# Side-chain replacements in a minibinder against a MerR-type domain protein

The target was an HTH MerR-type domain-containing protein from Alphaproteobacteria. Its site comprised two β-strands, their flanking loops and part of a helix. Every structure and binding outcome described here came from computation, and none was measured.

Target sequence: MARSRIIYTLKEVAEMIGENLELIEEVTANSDNISEGELLYVRDGSEYGTKGLTENGVDELQNLLADIRTWDGGIRQFLVDEQCDPDVVERVMADEMKRGL

Starting minibinder, 94 residues: QSLYEEALEAIEKGKFILHKKDKNGDEYYFGPPVEVEKDDEKHPALYYLKRENGIIQPPNIAVFKSEEARDDFLKEVDEAPYFSEDLMKKYLDN

This is the structural model for those sequences.
Amino acid sequence: MARSRIIYTLKEVAEMIGENLELIEEVTANSDNISEGELLYVRDGSEYGTKGLTENGVDELQNLLADIRTWDGGIRQFLVDEQCDPDVVERVMADEMKRGL
Amino acid sequence: QSLYEEALEAIEKGKFILHKKDKNGDEYYFGPPVEVEKDDEKHPALYYLKRENGIIQPPNIAVFKSEEARDDFLKEVDEAPYFSEDLMKKYLDN
């Protein structure tokens, strides 16, 4: 009820749900992956700002990541299909192996 | 009802904290106040939507130095003939 008015920066989300920040950034770079209005631009005085998610957006992200991990090729294939920078893919996968092992 | 759906409804009903145009004619709809969780702290913030060429853009959050800064920002925007992002920038938390 009251929590619908709290926005979490992507950095905060990564820490909250135990996910790699670059992974979250790549997933949210495609706005089709999160319901309209649940991904927001956060203006904090820095030149470019940052992104944030609503509580519902965090839930959607978690569900999507869980689904991706059941898909053939998992996180790696998802990032490749999203045309993610190969250096980012390898950093994310290194972190995934550390957490998944 | 999501915050986005509430804001769109507020636009339709003319019920926001503040509606202003910039010099290009783009529209800004400020409200409601929200909080941003960042660096393990909650920061005072303001939700807003921009309508550009008749199209509502993805939502924005402005993060302020304090609740007083947010209130001062809203007062200054209310008094100004036009909104500009430079006006907002001096109140933001960086």

In the starting model, binder strand 2 paired through backbone hydrogen bonds with target Arg5, Ile7 and Thr9, while strand 4 and the preceding loop paired with target Tyr41 and Arg43. Each mutant was made from the best design so far and compared with it. Replacements were carried forward only where stated.

## D40G

The D40G mutant matched the starting design in predicted affinity. Glycine kept this loop position's backbone hydrogen bond to target Glu12 and removed a negative charge close to target Glu12 and Glu15. That repulsion may have cost little, or added flexibility may have offset its relief.

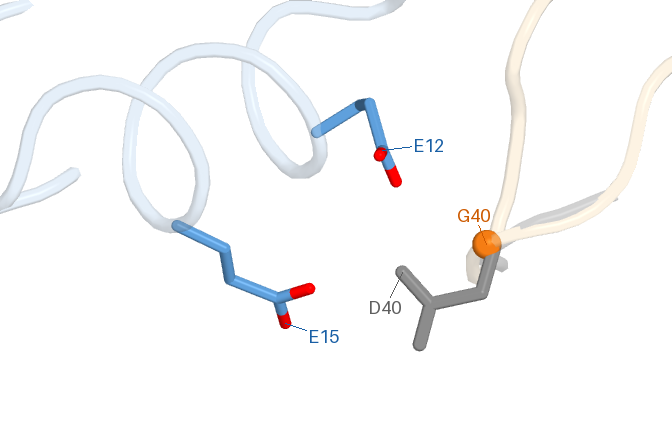
D40G beside target Glu12 and Glu15, with the old side chain in gray, the new residue in orange and target residues in blue. Only one of the repeated predictions is pictured each time, with dashes for its possible hydrogen bonds; the description keeps to bonds found in a majority of the models.

## E37R/I61E

E37R/I61E was predicted to weaken binding greatly. Binder Glu37 in strand 2 had rested against target Tyr8 and Glu12, and Ile61 in strand 4 against target Ile7, Leu40 and Val42. Neither new residue could be placed reliably. A carboxylate in that hydrophobic patch was a plausible cause, although the replacements were not separated.

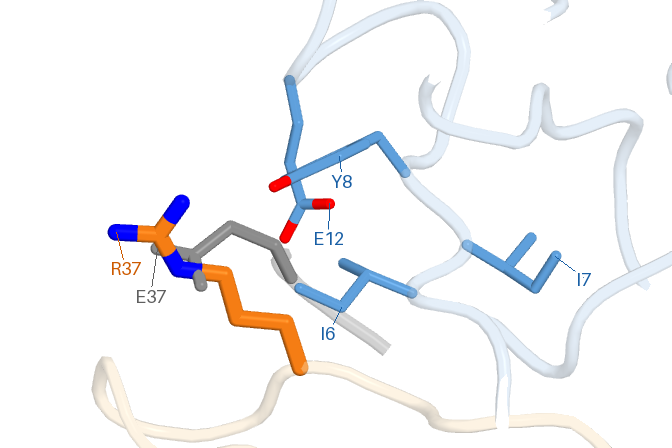
E37R with target Ile6, Ile7, Tyr8 and Glu12.

## Y4W/E35L

Y4W/E35L was a gain for modelled binding, and both replacements were carried forward. In binder helix 1, Trp4 lay against target Glu36 and Gly37 as tyrosine had, but without the hydrogen bond to Glu36. In strand 2, Leu35 kept the backbone bonds to target Arg5 and Ile7 and added contact with Ser4. This extra packing may have helped, but the pair alone could not assign credit.

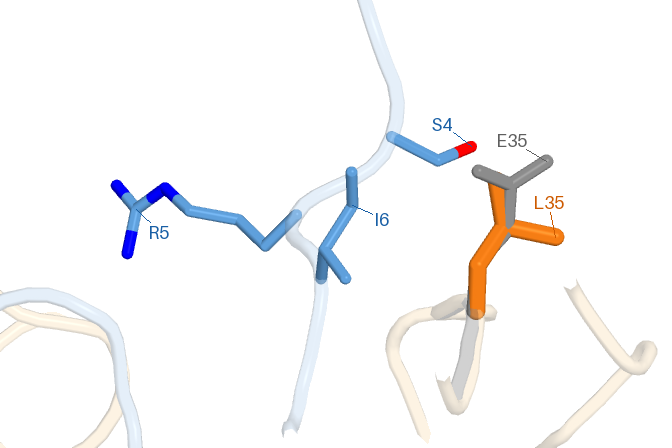
E35L with target Ser4, Arg5 and Ile6.

## E37I/K38H

The next mutant, E37I/K38H, hurt predicted binding. In strand 2, Ile37 preserved the backbone pairing, shed a negative charge near target Glu12 and reached target Ile6. His38 hydrogen-bonded to target Thr9 and touched Lys11, but lacked the lysine's salt bridge to target Asp44. These mixed changes did not clearly explain the decline.

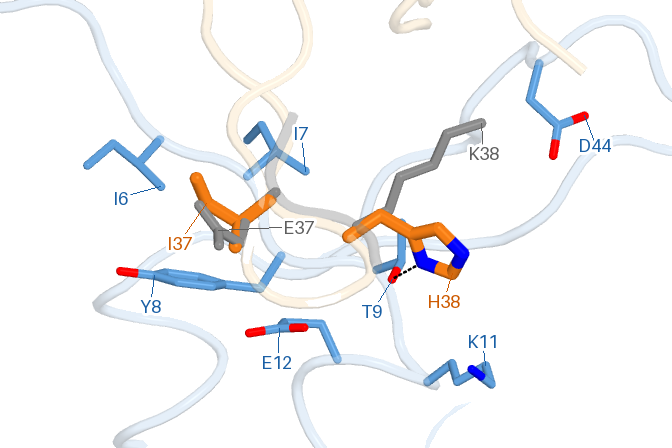
E37I/K38H with target Ile6, Ile7, Tyr8, Thr9, Lys11, Glu12 and Asp44.

## K42E

With K42E, computed affinity diminished sharply versus the best design so far. Lys42 in binder strand 3 had leaned on target Ile6, which the shorter glutamate only grazed. Lysine's long aliphatic stem probably suited this nonpolar neighbor, and reversing the charge just after an acidic binder loop may have added to the cost.

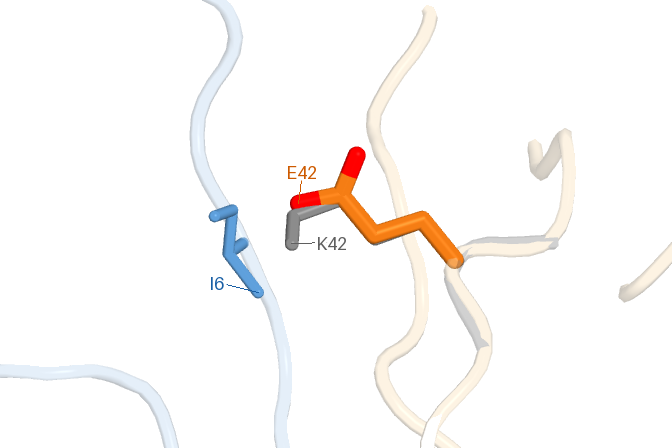
K42E with target Ile6.

## K13E/P59A

Predicted affinity for K13E/P59A showed a decline from the best design so far. Position 13 in helix 1 made no lasting target contact with either side chain. In the loop before strand 4, Ala59 retained proline's backbone bond to target Tyr41 and contact with Leu40, but no longer reached Gly37. P59A therefore seemed the likelier cause, though it was not tested alone.

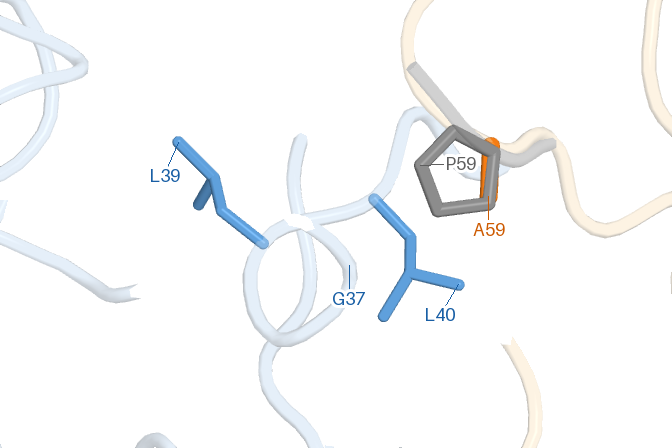
P59A with target Gly37, Leu39 and Leu40.

## K38L/P59L

With K38L/P59L on the binder, modelled affinity decreased steeply. Leu38 met target Ile7 in place of Thr9 and Asp44, and Leu59 lost target Gly37. The backbone of binder Leu35 left target Ile7 and bonded to Arg3, while binder Glu37 gained a backbone bond to target Arg5. This suggested that strand 2 had slipped along its partner, although either replacement could have driven the loss.

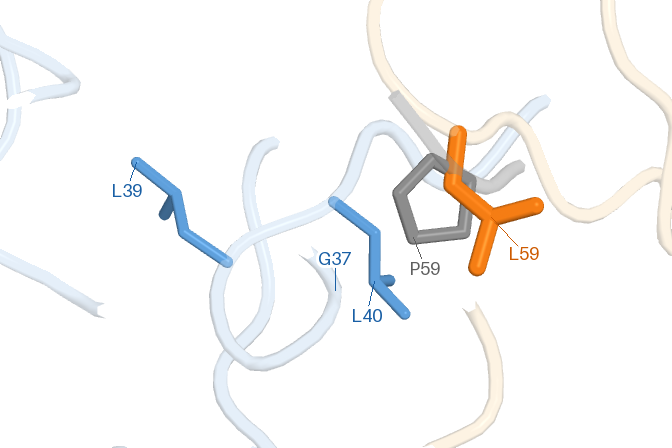
P59L with target Gly37, Leu39 and Leu40.

## E37P

E37P was predicted to leave binding essentially unchanged. Proline, which has no amide hydrogen, gave up this position's backbone bonds to target Ile7 and Thr9, and binder Lys38 lost its salt bridge to target Asp44. New contacts, including Pro37 with target Ile6 and binder Val34 with target Ile7, may have compensated.

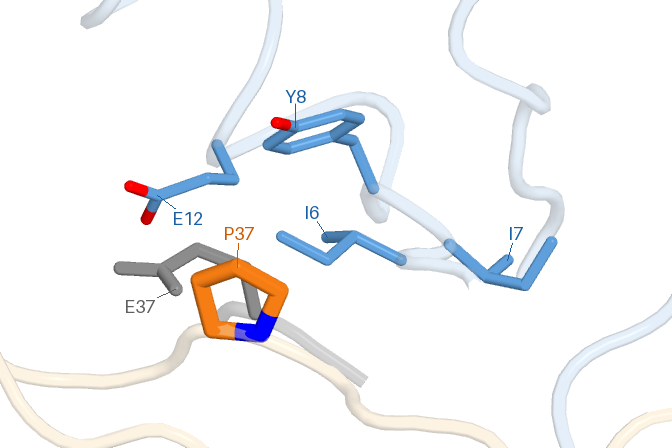
E37P with target Ile6, Ile7, Tyr8 and Glu12.

## L35E/P59A

L35E/P59A was a large loss for predicted binding. Both positions kept their backbone bonds, but Glu35 no longer rested on target Ser4, and Ala59 lost target Gly37 and Leu40. The drop exceeded that of K13E/P59A, consistent with a contribution from the leucine side chain at position 35.

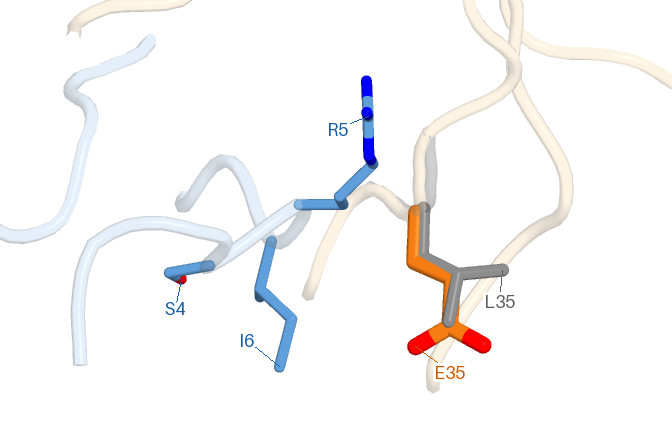
L35E with target Ser4, Arg5 and Ile6.

## I61A

The next replacement, I61A, helped modelled binding and was carried forward. Alanine kept the strand 4 backbone bonds to target Tyr41 and Arg43 while giving up isoleucine's contacts with target Ile7, Leu40 and Val42. The contacts did not explain the gain. Possibly isoleucine was a little too bulky for the strands to pair comfortably.

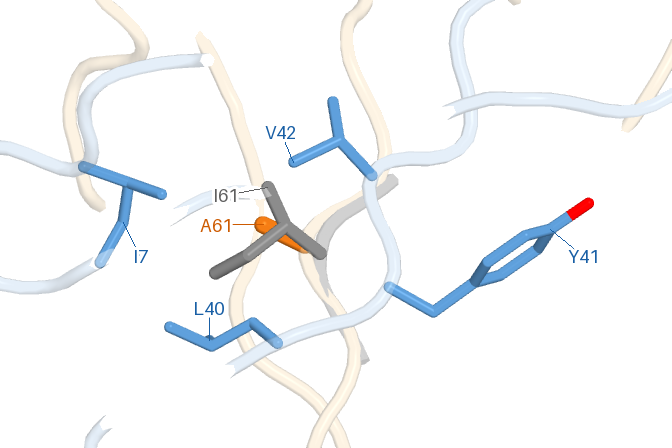
I61A with target Ile7, Leu40, Tyr41 and Val42.

## K38Q

K38Q retained the predicted affinity of the best design so far, now Y4W/E35L/I61A. Glutamine stayed against target Thr9 and hydrogen-bonded to it, while the salt bridge to target Asp44 disappeared. A neutral polar side chain apparently served as well as lysine in this part of strand 2.

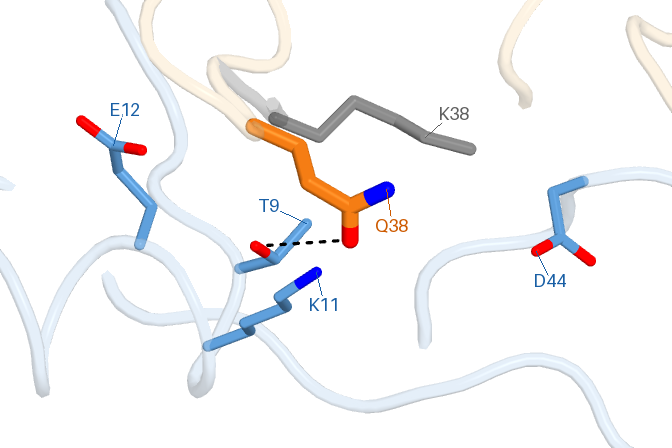
K38Q with target Thr9, Lys11, Glu12 and Asp44.

## V36S/Y48F

For V36S/Y48F, computed affinity fell far below that of the best design so far. Val36 in strand 2 had contacted target Ile7, and Tyr48 in strand 3 had lain against target Arg43. The mutant's placement was uncertain. Serine removed a nonpolar, strand-favoring side chain and phenylalanine removed a hydroxyl, and either change could have disturbed the interface or the fold.

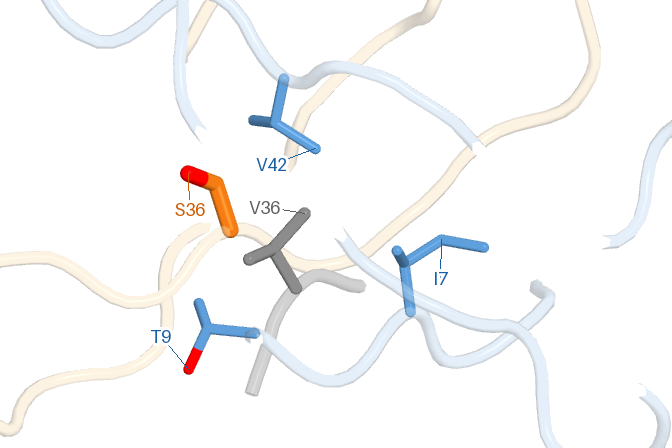
V36S with target Ile7, Thr9 and Val42.

## P59I

The P59I mutant had much lower predicted affinity than the best design so far. Isoleucine still touched target Leu40 but lost the Gly37 contact and the backbone bond to Tyr41. Binder Tyr47 also parted from target Leu40. Proline's compact ring probably shaped the entry to strand 4 in a way that a branched side chain could not.

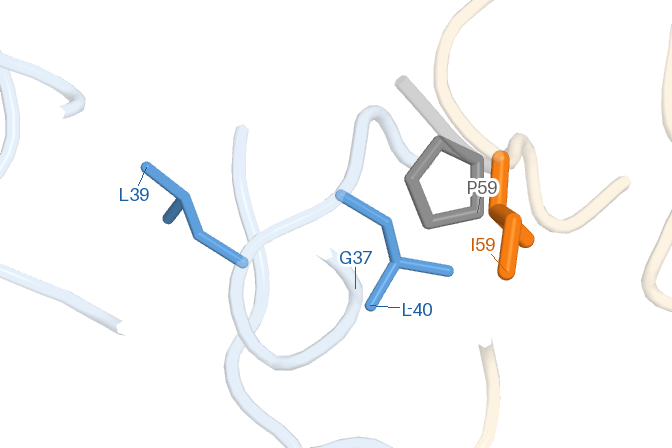
P59I with target Gly37, Leu39 and Leu40.

## L3Y/E85Q

L3Y/E85Q was predicted to weaken binding. Position 3 in helix 1 sat against target Arg5 as either leucine or tyrosine, and position 85 in helix 3 had no persistent target contact before or after. Location pointed toward L3Y, but the contacts offered no mechanism.

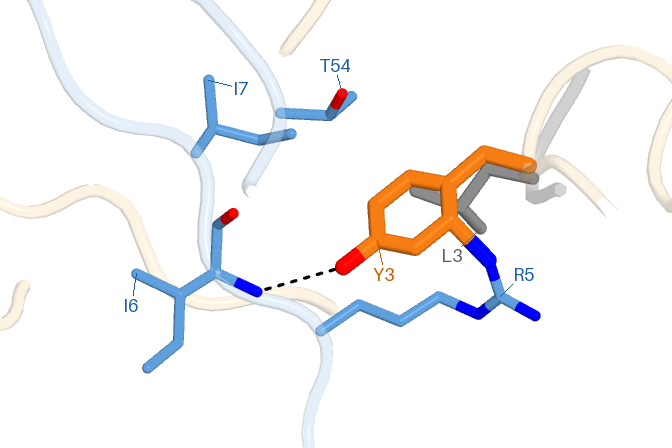
L3Y with target Arg5, Ile6, Ile7 and Thr54.

## L3A/A61V

L3A/A61V was a loss for computed binding. Ala3 still touched target Arg5, though with less nonpolar surface to offer than leucine. Val61 kept the backbone bonds to target Tyr41 and Arg43 and added contact with Val42. This mutant alone could not distinguish the effects of shrinking one side chain and enlarging the other.

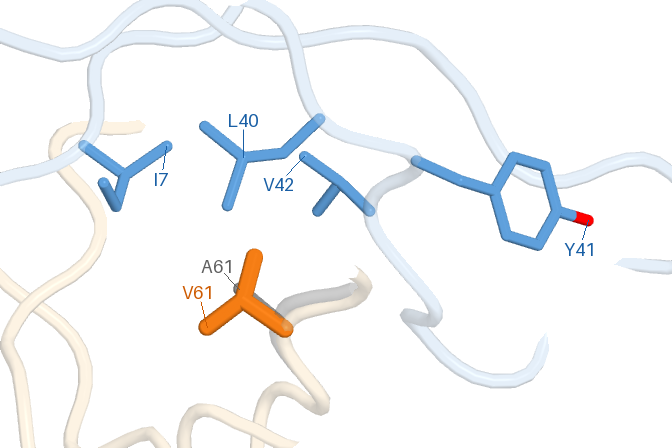
A61V in the double mutant, with target Ile7, Leu40, Tyr41 and Val42.

## A61V

Taken alone, A61V did not appreciably change predicted binding. Valine again reached target Val42, while binder Val63 lost contact with target Asp44. Position 61 thus accommodated either alanine or valine, which implicated L3A in the preceding decline.

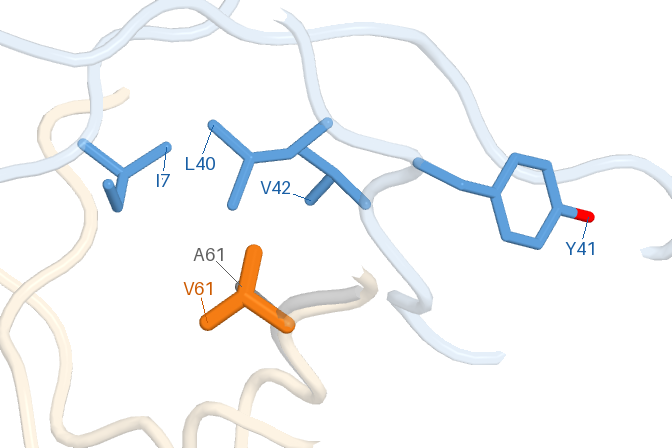
A61V alone, with target Ile7, Leu40, Tyr41 and Val42.

## W4Y/N60S

With W4Y/N60S, modelled affinity stayed about level with the best design so far. Tyr4 restored the hydrogen bond to target Glu36 and still covered Glu36 and Gly37. In strand 4, Ser60 settled against target Tyr41, which asparagine had only brushed. Unless the two effects cancelled, either aromatic ring sufficed at position 4, suggesting that E35L supplied the earlier Y4W/E35L gain.

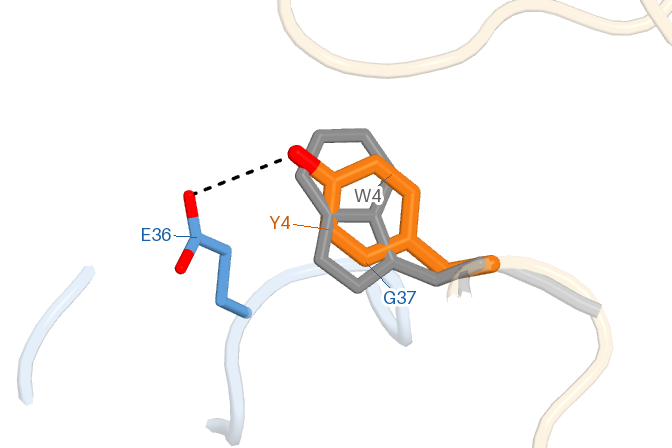
W4Y with target Glu36 and Gly37.

## L3Y

Predicted affinity for L3Y declined from that of the best design so far. Tyrosine remained against target Arg5, so the contacts again gave no explanation, but the loss evidently did not require E85Q. Together with the L3A result, this suggested that leucine fitted the arginine's aliphatic stem better than a ring or a methyl group did.

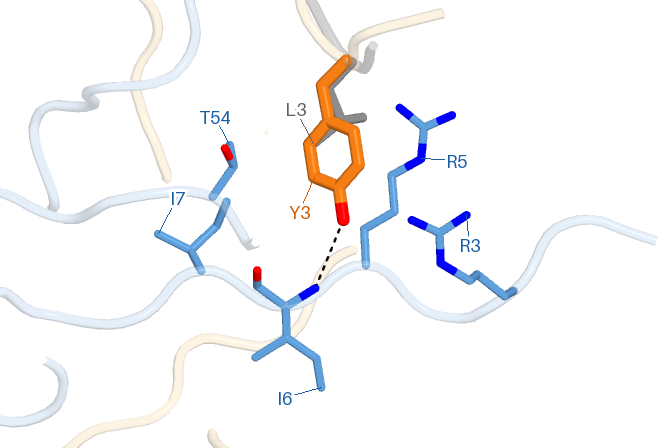
L3Y with target Arg3, Arg5, Ile6, Ile7 and Thr54.

## E37L

The E37L mutant roughly matched the best design so far in computed affinity. Leucine preserved the backbone bonds to target Ile7 and Thr9 and the contacts with Tyr8 and Glu12. As with D40G and E37P, removing a negative charge near target Glu12 brought no net benefit.

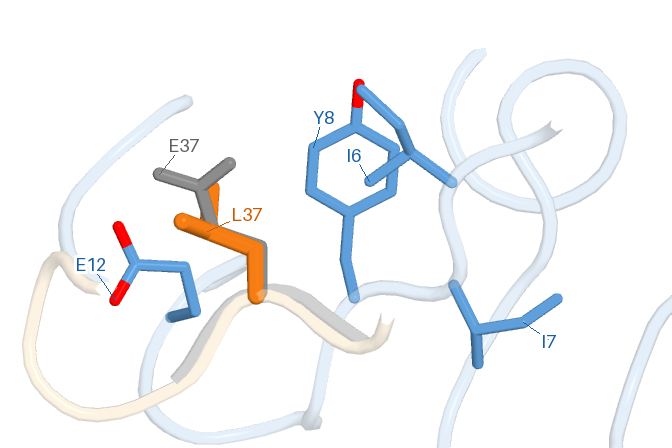
E37L with target Ile6, Ile7, Tyr8 and Glu12.

## Final design and target preferences

The best design overall carried Y4W/E35L/I61A and was predicted to bind far better than the starting design.

Final sequence: QSLWEEALEAIEKGKFILHKKDKNGDEYYFGPPVLVEKDDEKHPALYYLKRENGIIQPPNAAVFKSEEARDDFLKEVDEAPYFSEDLMKKYLDN

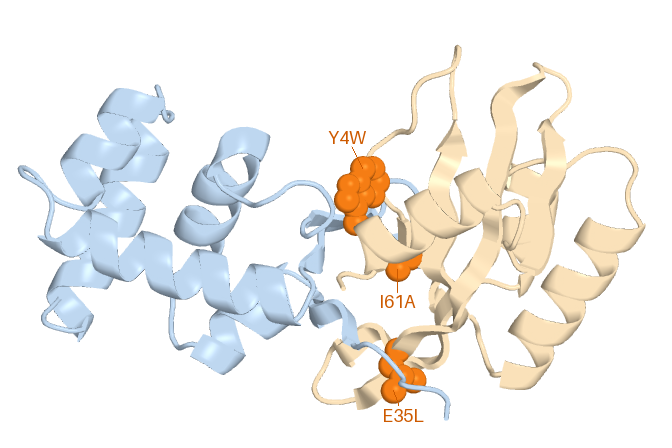
The final complex, with the target in pale blue, the binder in pale orange and the side chains that differ from the start as orange spheres.

The predictions favored a binder that paired its backbone with both target strands: positions 35 and 37 with target Arg5, Ile7 and Thr9, and positions 59, 61 and 63 with target Tyr41 and Arg43. Around the first pairing, they favored leucine at 35 against target Ser4, leucine at 3 against target Arg5 and lysine at 42 against target Ile6. Around the second, they favored proline at 59 over target Gly37 and Leu40, and alanine or valine rather than isoleucine at 61. Tryptophan and tyrosine both appeared acceptable at 4. Leucine or proline at 37, glutamine at 38 and glycine at 40 were tolerated without gain.

The predictions argued against glutamate at binder position 42 and probably 35, tyrosine or alanine at 3, and replacing Pro59, most clearly with isoleucine. E37R/I61E, V36S/Y48F, K38L/P59L and, less severely, E37I/K38H were disfavored as pairs. Overall, the modelled target seemed to reward side chains that fitted around the paired strands more than added bulk or relief of charge repulsion near its helix.